A minibinder against a protein phosphatase 2C-like protein from Acuticoccus

The starting design was a 63-residue minibinder that set a helix and three strands against a protein phosphatase 2C-like protein from Acuticoccus. All structures and binding effects described here were computed, not measured.

Target sequence, possibly a single domain: MASLVARAVRRRHPVLIEVRASVSAPGSPRRANEDGCGSAGLYAWVIDGATGLGDEALLDAPSDAAWLTAVLHEALMAGAEAETRPLELLRSAANVATERFNAERRRAPRERYEVPTAAVMLARFGDVIEIVELGDCGLWIETDGVMHRVGGSDQQRQWENESARRLMGGGQGRTPEVTAYLRTVRNTANTPEGYPVFAPDHGSVRRARQHVYGARQGRALLITDGFEAAIDDYGLYDGAGLMAAVEGDVDGTLATIRAVEADDPDCTRYPRFKRSDDATALMLRFAAD

Starting design: MSEEDEERAIEKFRAIIEILKENDDDDDDDDDIEIPFTLVETNDPGTYLFEGRYNGYTIFVIV

The binder's third strand paired with a target strand, with backbone hydrogen bonds running from Thr58 and Phe60 to the target's Gln210, Val212 and Gly214. On one side, the binder's helix covered target Arg85, Val128 and Val212. On the other, its sheet met target Thr143, Val146, His148 and Tyr213. Each variant was made from the running best and compared with it, and changes were carried forward only where stated.

1. L49V shortened the binder's second-strand leucine, which rested against target His148 and Tyr213. Predicted affinity decreased, and the binder could not be placed reliably. Valine probably lacked the reach to meet those two rings.

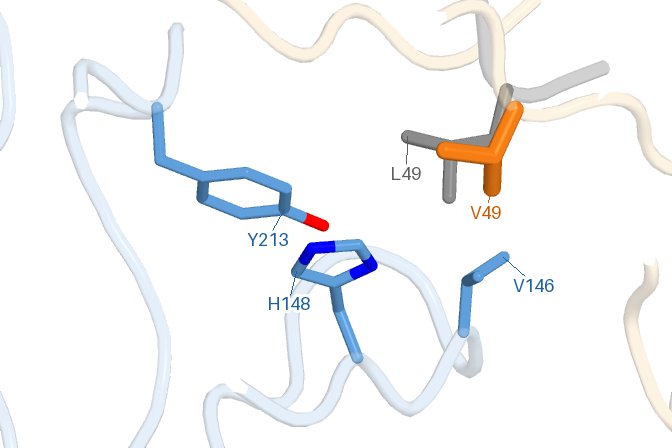
L49V beside target Val146, His148 and Tyr213, with the old side chain gray, the new one orange and target residues blue. Only one of the repeated predictions is pictured each time, with dashes for its possible hydrogen bonds; some don't hold up in repeat predictions, and the text doesn't count them.

2. Y57F removed the hydroxyl from a third-strand tyrosine that hydrogen-bonded to target Arg85 and Glu130 and lay against Glu130, Gln210 and Val212. The variant came out behind in the prediction. No dependable binding mode emerged, suggesting that the ring needed its polar tip beside these charged residues.

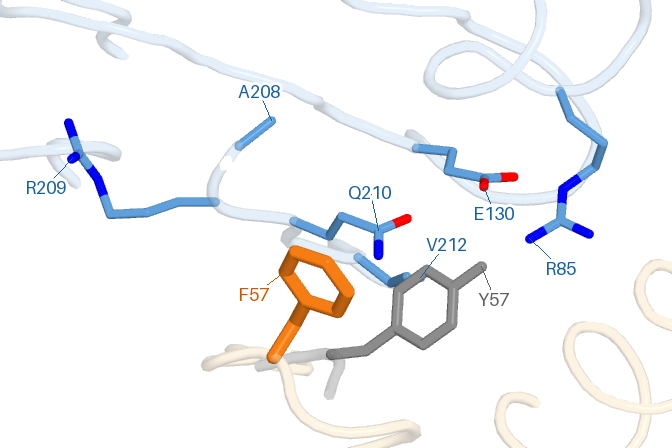
Y57F laid onto the earlier pose, near target Arg85, Glu130, Gln210 and Val212.

3. I16L moved the branch point of a helix side chain that contacted target Val128 and Val212. It underperformed in silico, leaving the binder's placement uncertain. The two isomers are similarly hydrophobic, so shape was the likely issue.

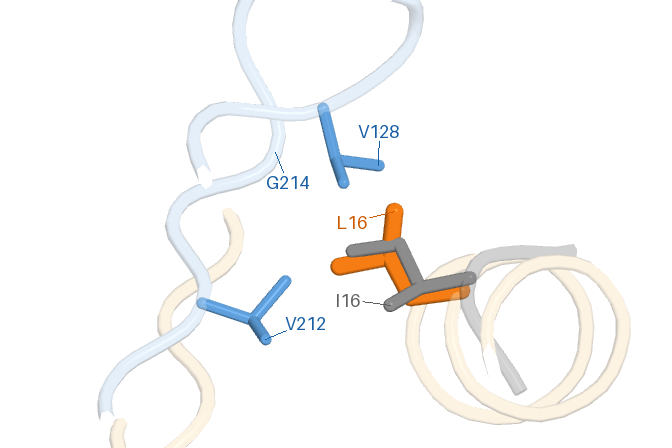
I16L with target Val128, Val212 and Gly214.

4. D44Y put an aromatic ring on a binder loop, where aspartate had only grazed target Asp144, Gly145 and Val146. The change was expected to hurt, and it gave no convincing complex. Such light contacts explained little, though aspartate often stabilizes turns and may have shaped this loop.

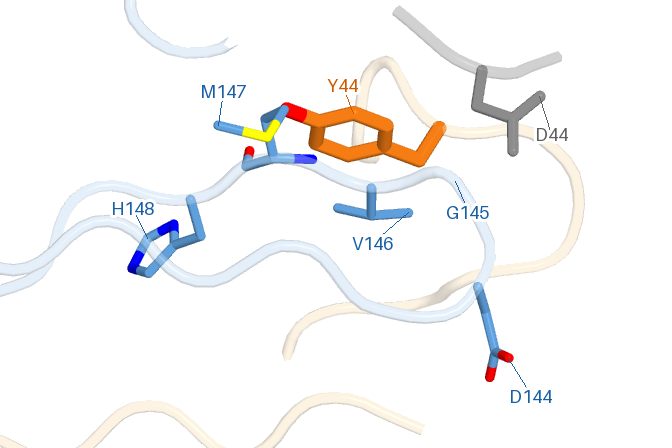
D44Y overlaid on the earlier pose, beside target Asp144, Gly145 and Val146.

5. T42K+F60Y changed a first-strand threonine touching target Val146 and a third-strand phenylalanine touching target His148 and Tyr213. Predicted affinity increased, and the variant became the running best. Lys42 found no lasting partner on the target. Tyr60 kept the old packing and backbone bonds, added contact with target Val150 and His211, and hydrogen-bonded to His211. That wider footprint was a plausible cause, but neither change was tested alone.

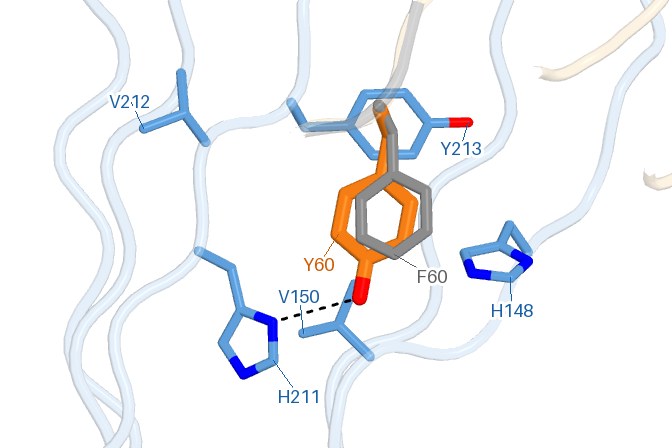
F60Y among target His148, Val150, His211 and Tyr213.

6. I19R placed a positive charge on the helix, where isoleucine now only brushed target Asp127 and Val128. The variant fell behind the running best in the prediction. Arg19 leaned on Val128 and formed salt bridges with target Asp127 and Glu130, but it also approached target Arg124, while binder Tyr60 lost its Val150 contact and His211 hydrogen bond. Repulsion and those losses may have outweighed the new ion pairs.

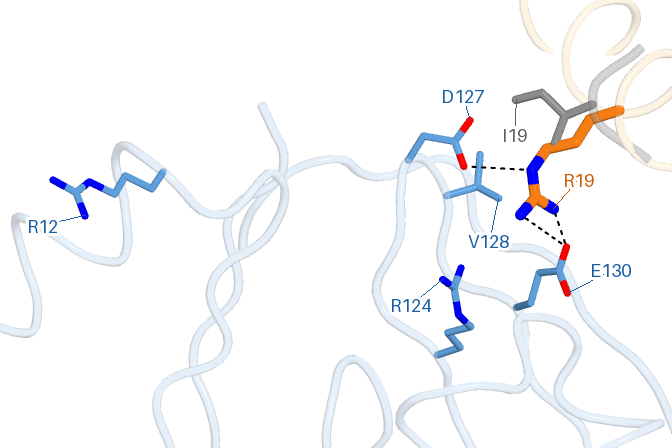
I19R near target Arg124, Asp127, Val128 and Glu130.

7. Y60S removed the binder ring that spanned target His148, Val150, His211 and Tyr213. Predicted affinity decreased sharply. Ser60 retained only the Tyr213 contact and the backbone bond to target Val212, and binder Leu49 and Ile62 also lost packing. Gains elsewhere, with target Asp127 and Glu130, did not compensate. The ring appeared to organize a cluster of side chains that serine was too small to support.

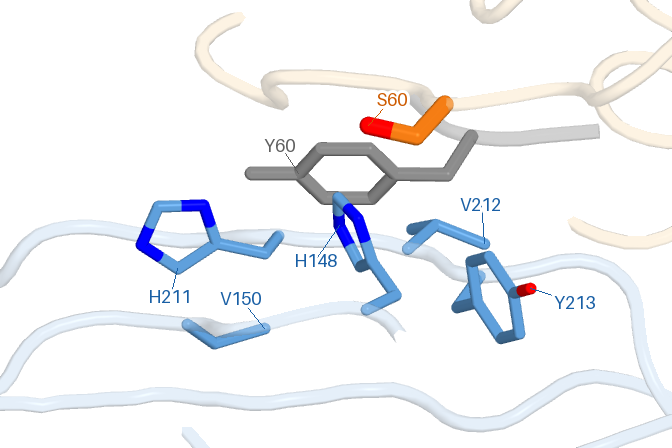
Y60S facing target His148, Val150, His211 and Tyr213.

8. G56Q added a side chain in the loop before the third strand, at a position in marginal contact with target Gln210. It outperformed the running best in silico and was kept. Gln56 still hardly met the target. Farther away, binder Glu41 gained contact with target Val146 and a hydrogen bond to His148, while Tyr60 lost its hydrogen bond to target His211. The local contacts did not explain the gain, which may have come from a shift in how the sheet sat.

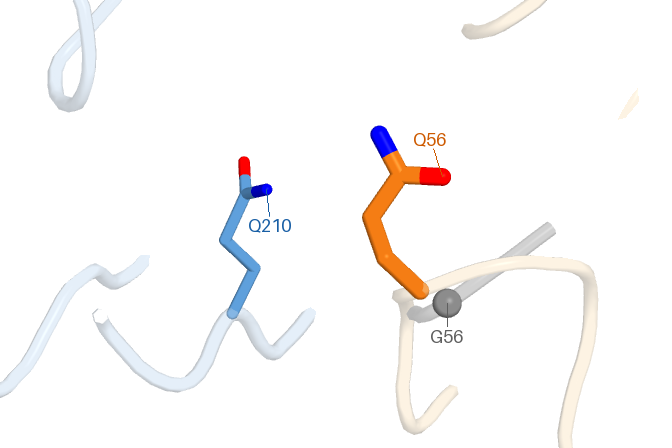
G56Q next to target Gln210.

9. T58L replaced a third-strand threonine that touched target His211 and paired through its backbone with Gln210 and Val212. The variant came out far behind in the prediction. The pairing survived, but the His211 contact disappeared, and binder Val40 and Glu41 lost their hold on target His148. The bulkier leucine may have displaced the sheet.

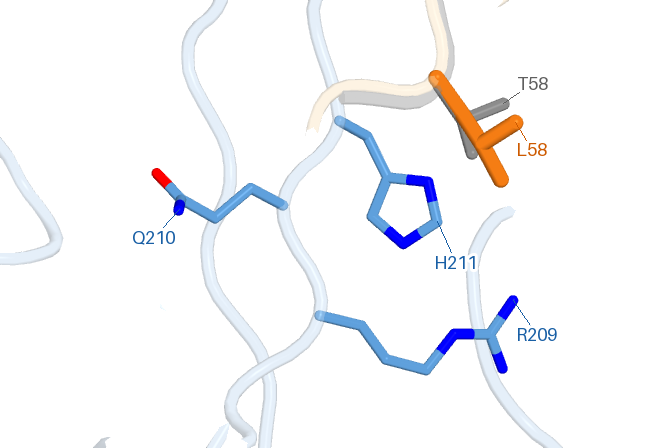
T58L alongside target Arg209, Gln210 and His211.

10. Y57H substituted a smaller ring for the binder tyrosine that hydrogen-bonded to target Arg85 and covered Gln210 and Val212. It underperformed by a wide margin in silico, with no trustworthy docking arrangement. Histidine is polar but shorter, so together with Y57F this suggested a need for both tyrosine's length and its hydroxyl.

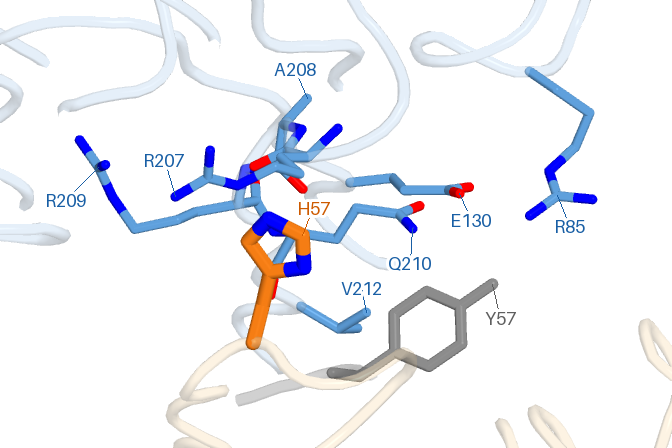
Y57H superimposed on the earlier pose, with target Arg85, Glu130, Gln210 and Val212.

11. N23L made a helix position hydrophobic where asparagine lay against target Arg85 and hydrogen-bonded to it through the backbone. Predicted affinity increased, and the change joined the running best. Leu23 made the same contacts, so they offered no clear explanation. Leucine may have steadied the helix or better suited the aliphatic stem of the arginine.

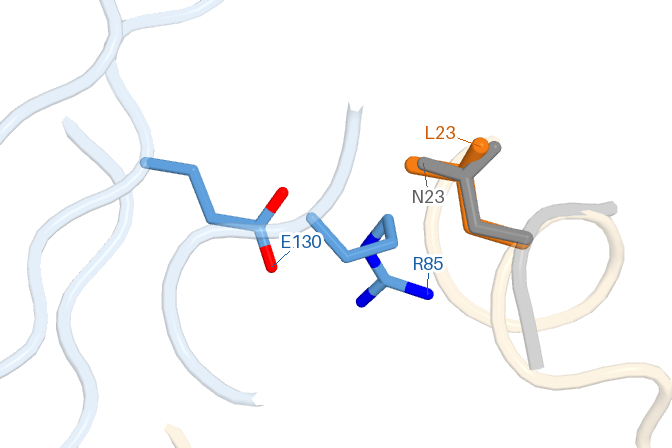
N23L beside target Arg85 and Glu130.

12. L23Y exchanged that new leucine, on target Arg85, for an aromatic residue. Predicted affinity was essentially unchanged, and leucine stayed. Tyr23 preserved both the packing and the backbone bond, suggesting that either large side chain could serve.

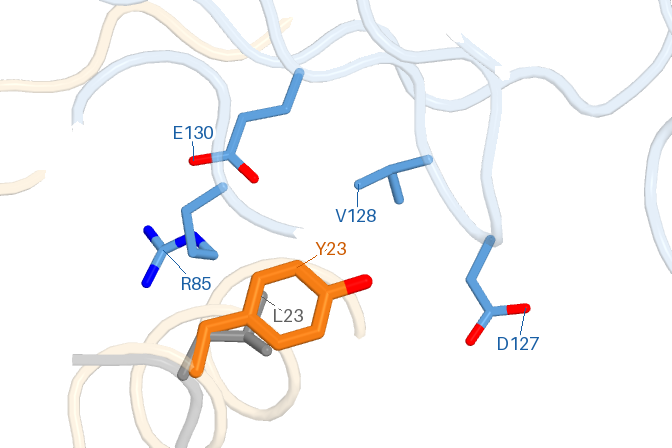
L23Y with target Arg85, Asp127, Val128 and Glu130.

13. I16V trimmed the helix isoleucine that touched target Val128 and Val212. The variant came out about level in the prediction. Val16 held only Val128, which binder Ile19 now also contacted, and binder Thr58 slipped off target His211. Unlike leucine, valine shares isoleucine's beta branching, which may be why it was tolerated.

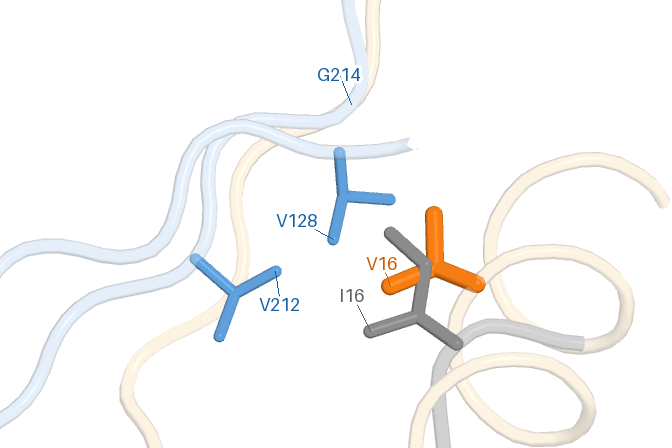
I16V near target Val128, Val212 and Gly214.

14. T58S took a methyl group from the binder threonine lying against target His211. The change was expected neither to help nor to hurt. Ser58 kept that contact and the strand pairing, so the methyl seemed dispensable at a site that had disfavored leucine's bulk.

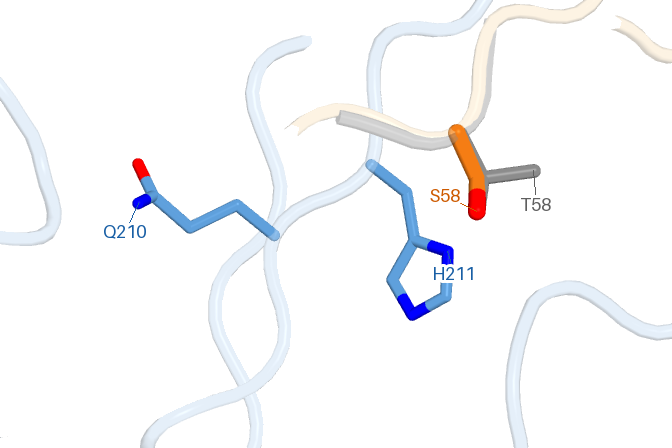
T58S beside target Gln210 and His211.

15. I59L altered a third-strand residue that just skimmed target Val212. It performed much like the running best in silico. Leu59 settled against Val212 while binder Ile16 lost contact with target Val128, possibly an even trade.

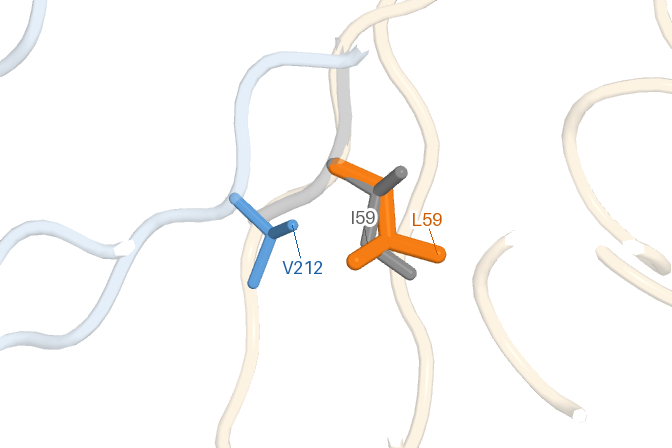
I59L next to target Val212.

16. E51D+Y60V shortened a second-strand glutamate that scarcely reached target His148 and replaced the tyrosine lying across target His148, Val150, His211 and Tyr213. Predicted affinity decreased steeply, and the complex had no well-defined arrangement. Given Y60S, loss of the ring was the likelier cause, although a contribution from E51D could not be excluded.

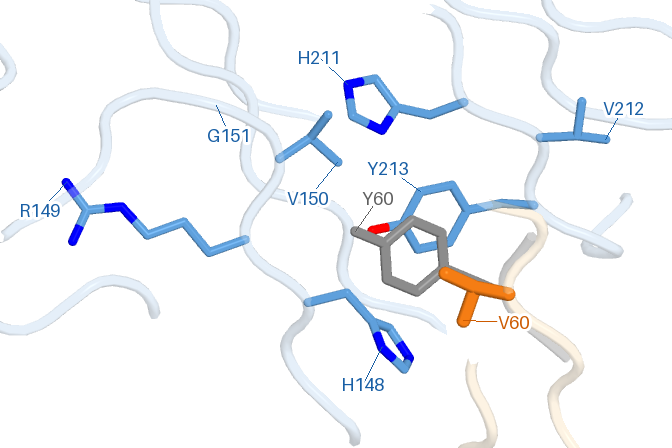
Y60V among target His148, Val150, His211 and Tyr213.

17. E41A cut back a first-strand glutamate that stretched along target Val146, Met147 and His148 and hydrogen-bonded to the histidine. The change was expected to hurt badly, and the binder's position became unclear. Alanine offers neither the length nor the carboxylate, and the glutamate had probably anchored this edge of the sheet.

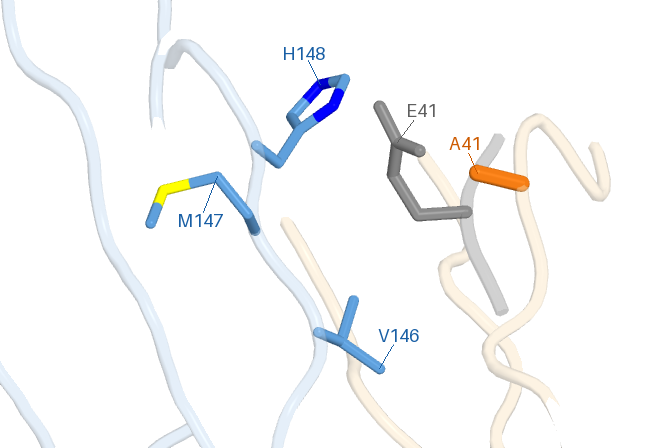
E41A laid onto the earlier pose, by target Val146, Met147 and His148.

The overall best was variant 11, which carried N23L+T42K+G56Q+F60Y. It came out far ahead of the starting design in the prediction, with a confidently modelled interface. That interface also included a salt bridge from binder Asp24 to target Arg85 and a hydrogen bond from binder Asn43 to the backbone of target Asp144.

Final design: MSEEDEERAIEKFRAIIEILKELDDDDDDDDDIEIPFTLVEKNDPGTYLFEGRYNQYTIYVIV

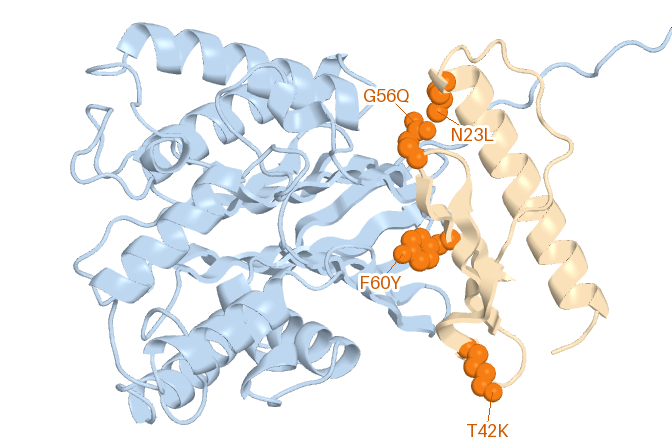
The final complex, with the target pale blue, the binder pale orange and side chains that differ from the start as orange spheres.

Against this target, the predictions favored a binder strand paired with the backbone from Gln210 to Gly214 and carrying two tyrosines. Binder position 57 needed a ring with a hydroxyl that reached target Arg85, and position 60 called for an aromatic ring over target His148 and Tyr213. Between them, position 58 suited a small threonine or serine. Binder Glu41 and Leu49 supplied the reach to cover target Val146 and His148. On the helix, the predictions preferred a beta-branched hydrophobic residue at 16, and leucine or tyrosine at 23. They disfavored smaller side chains at 41, 49, 57 and 60, leucine at 16 or 58, tyrosine in the loop at 44, and arginine at 19, close to the target's own Arg124.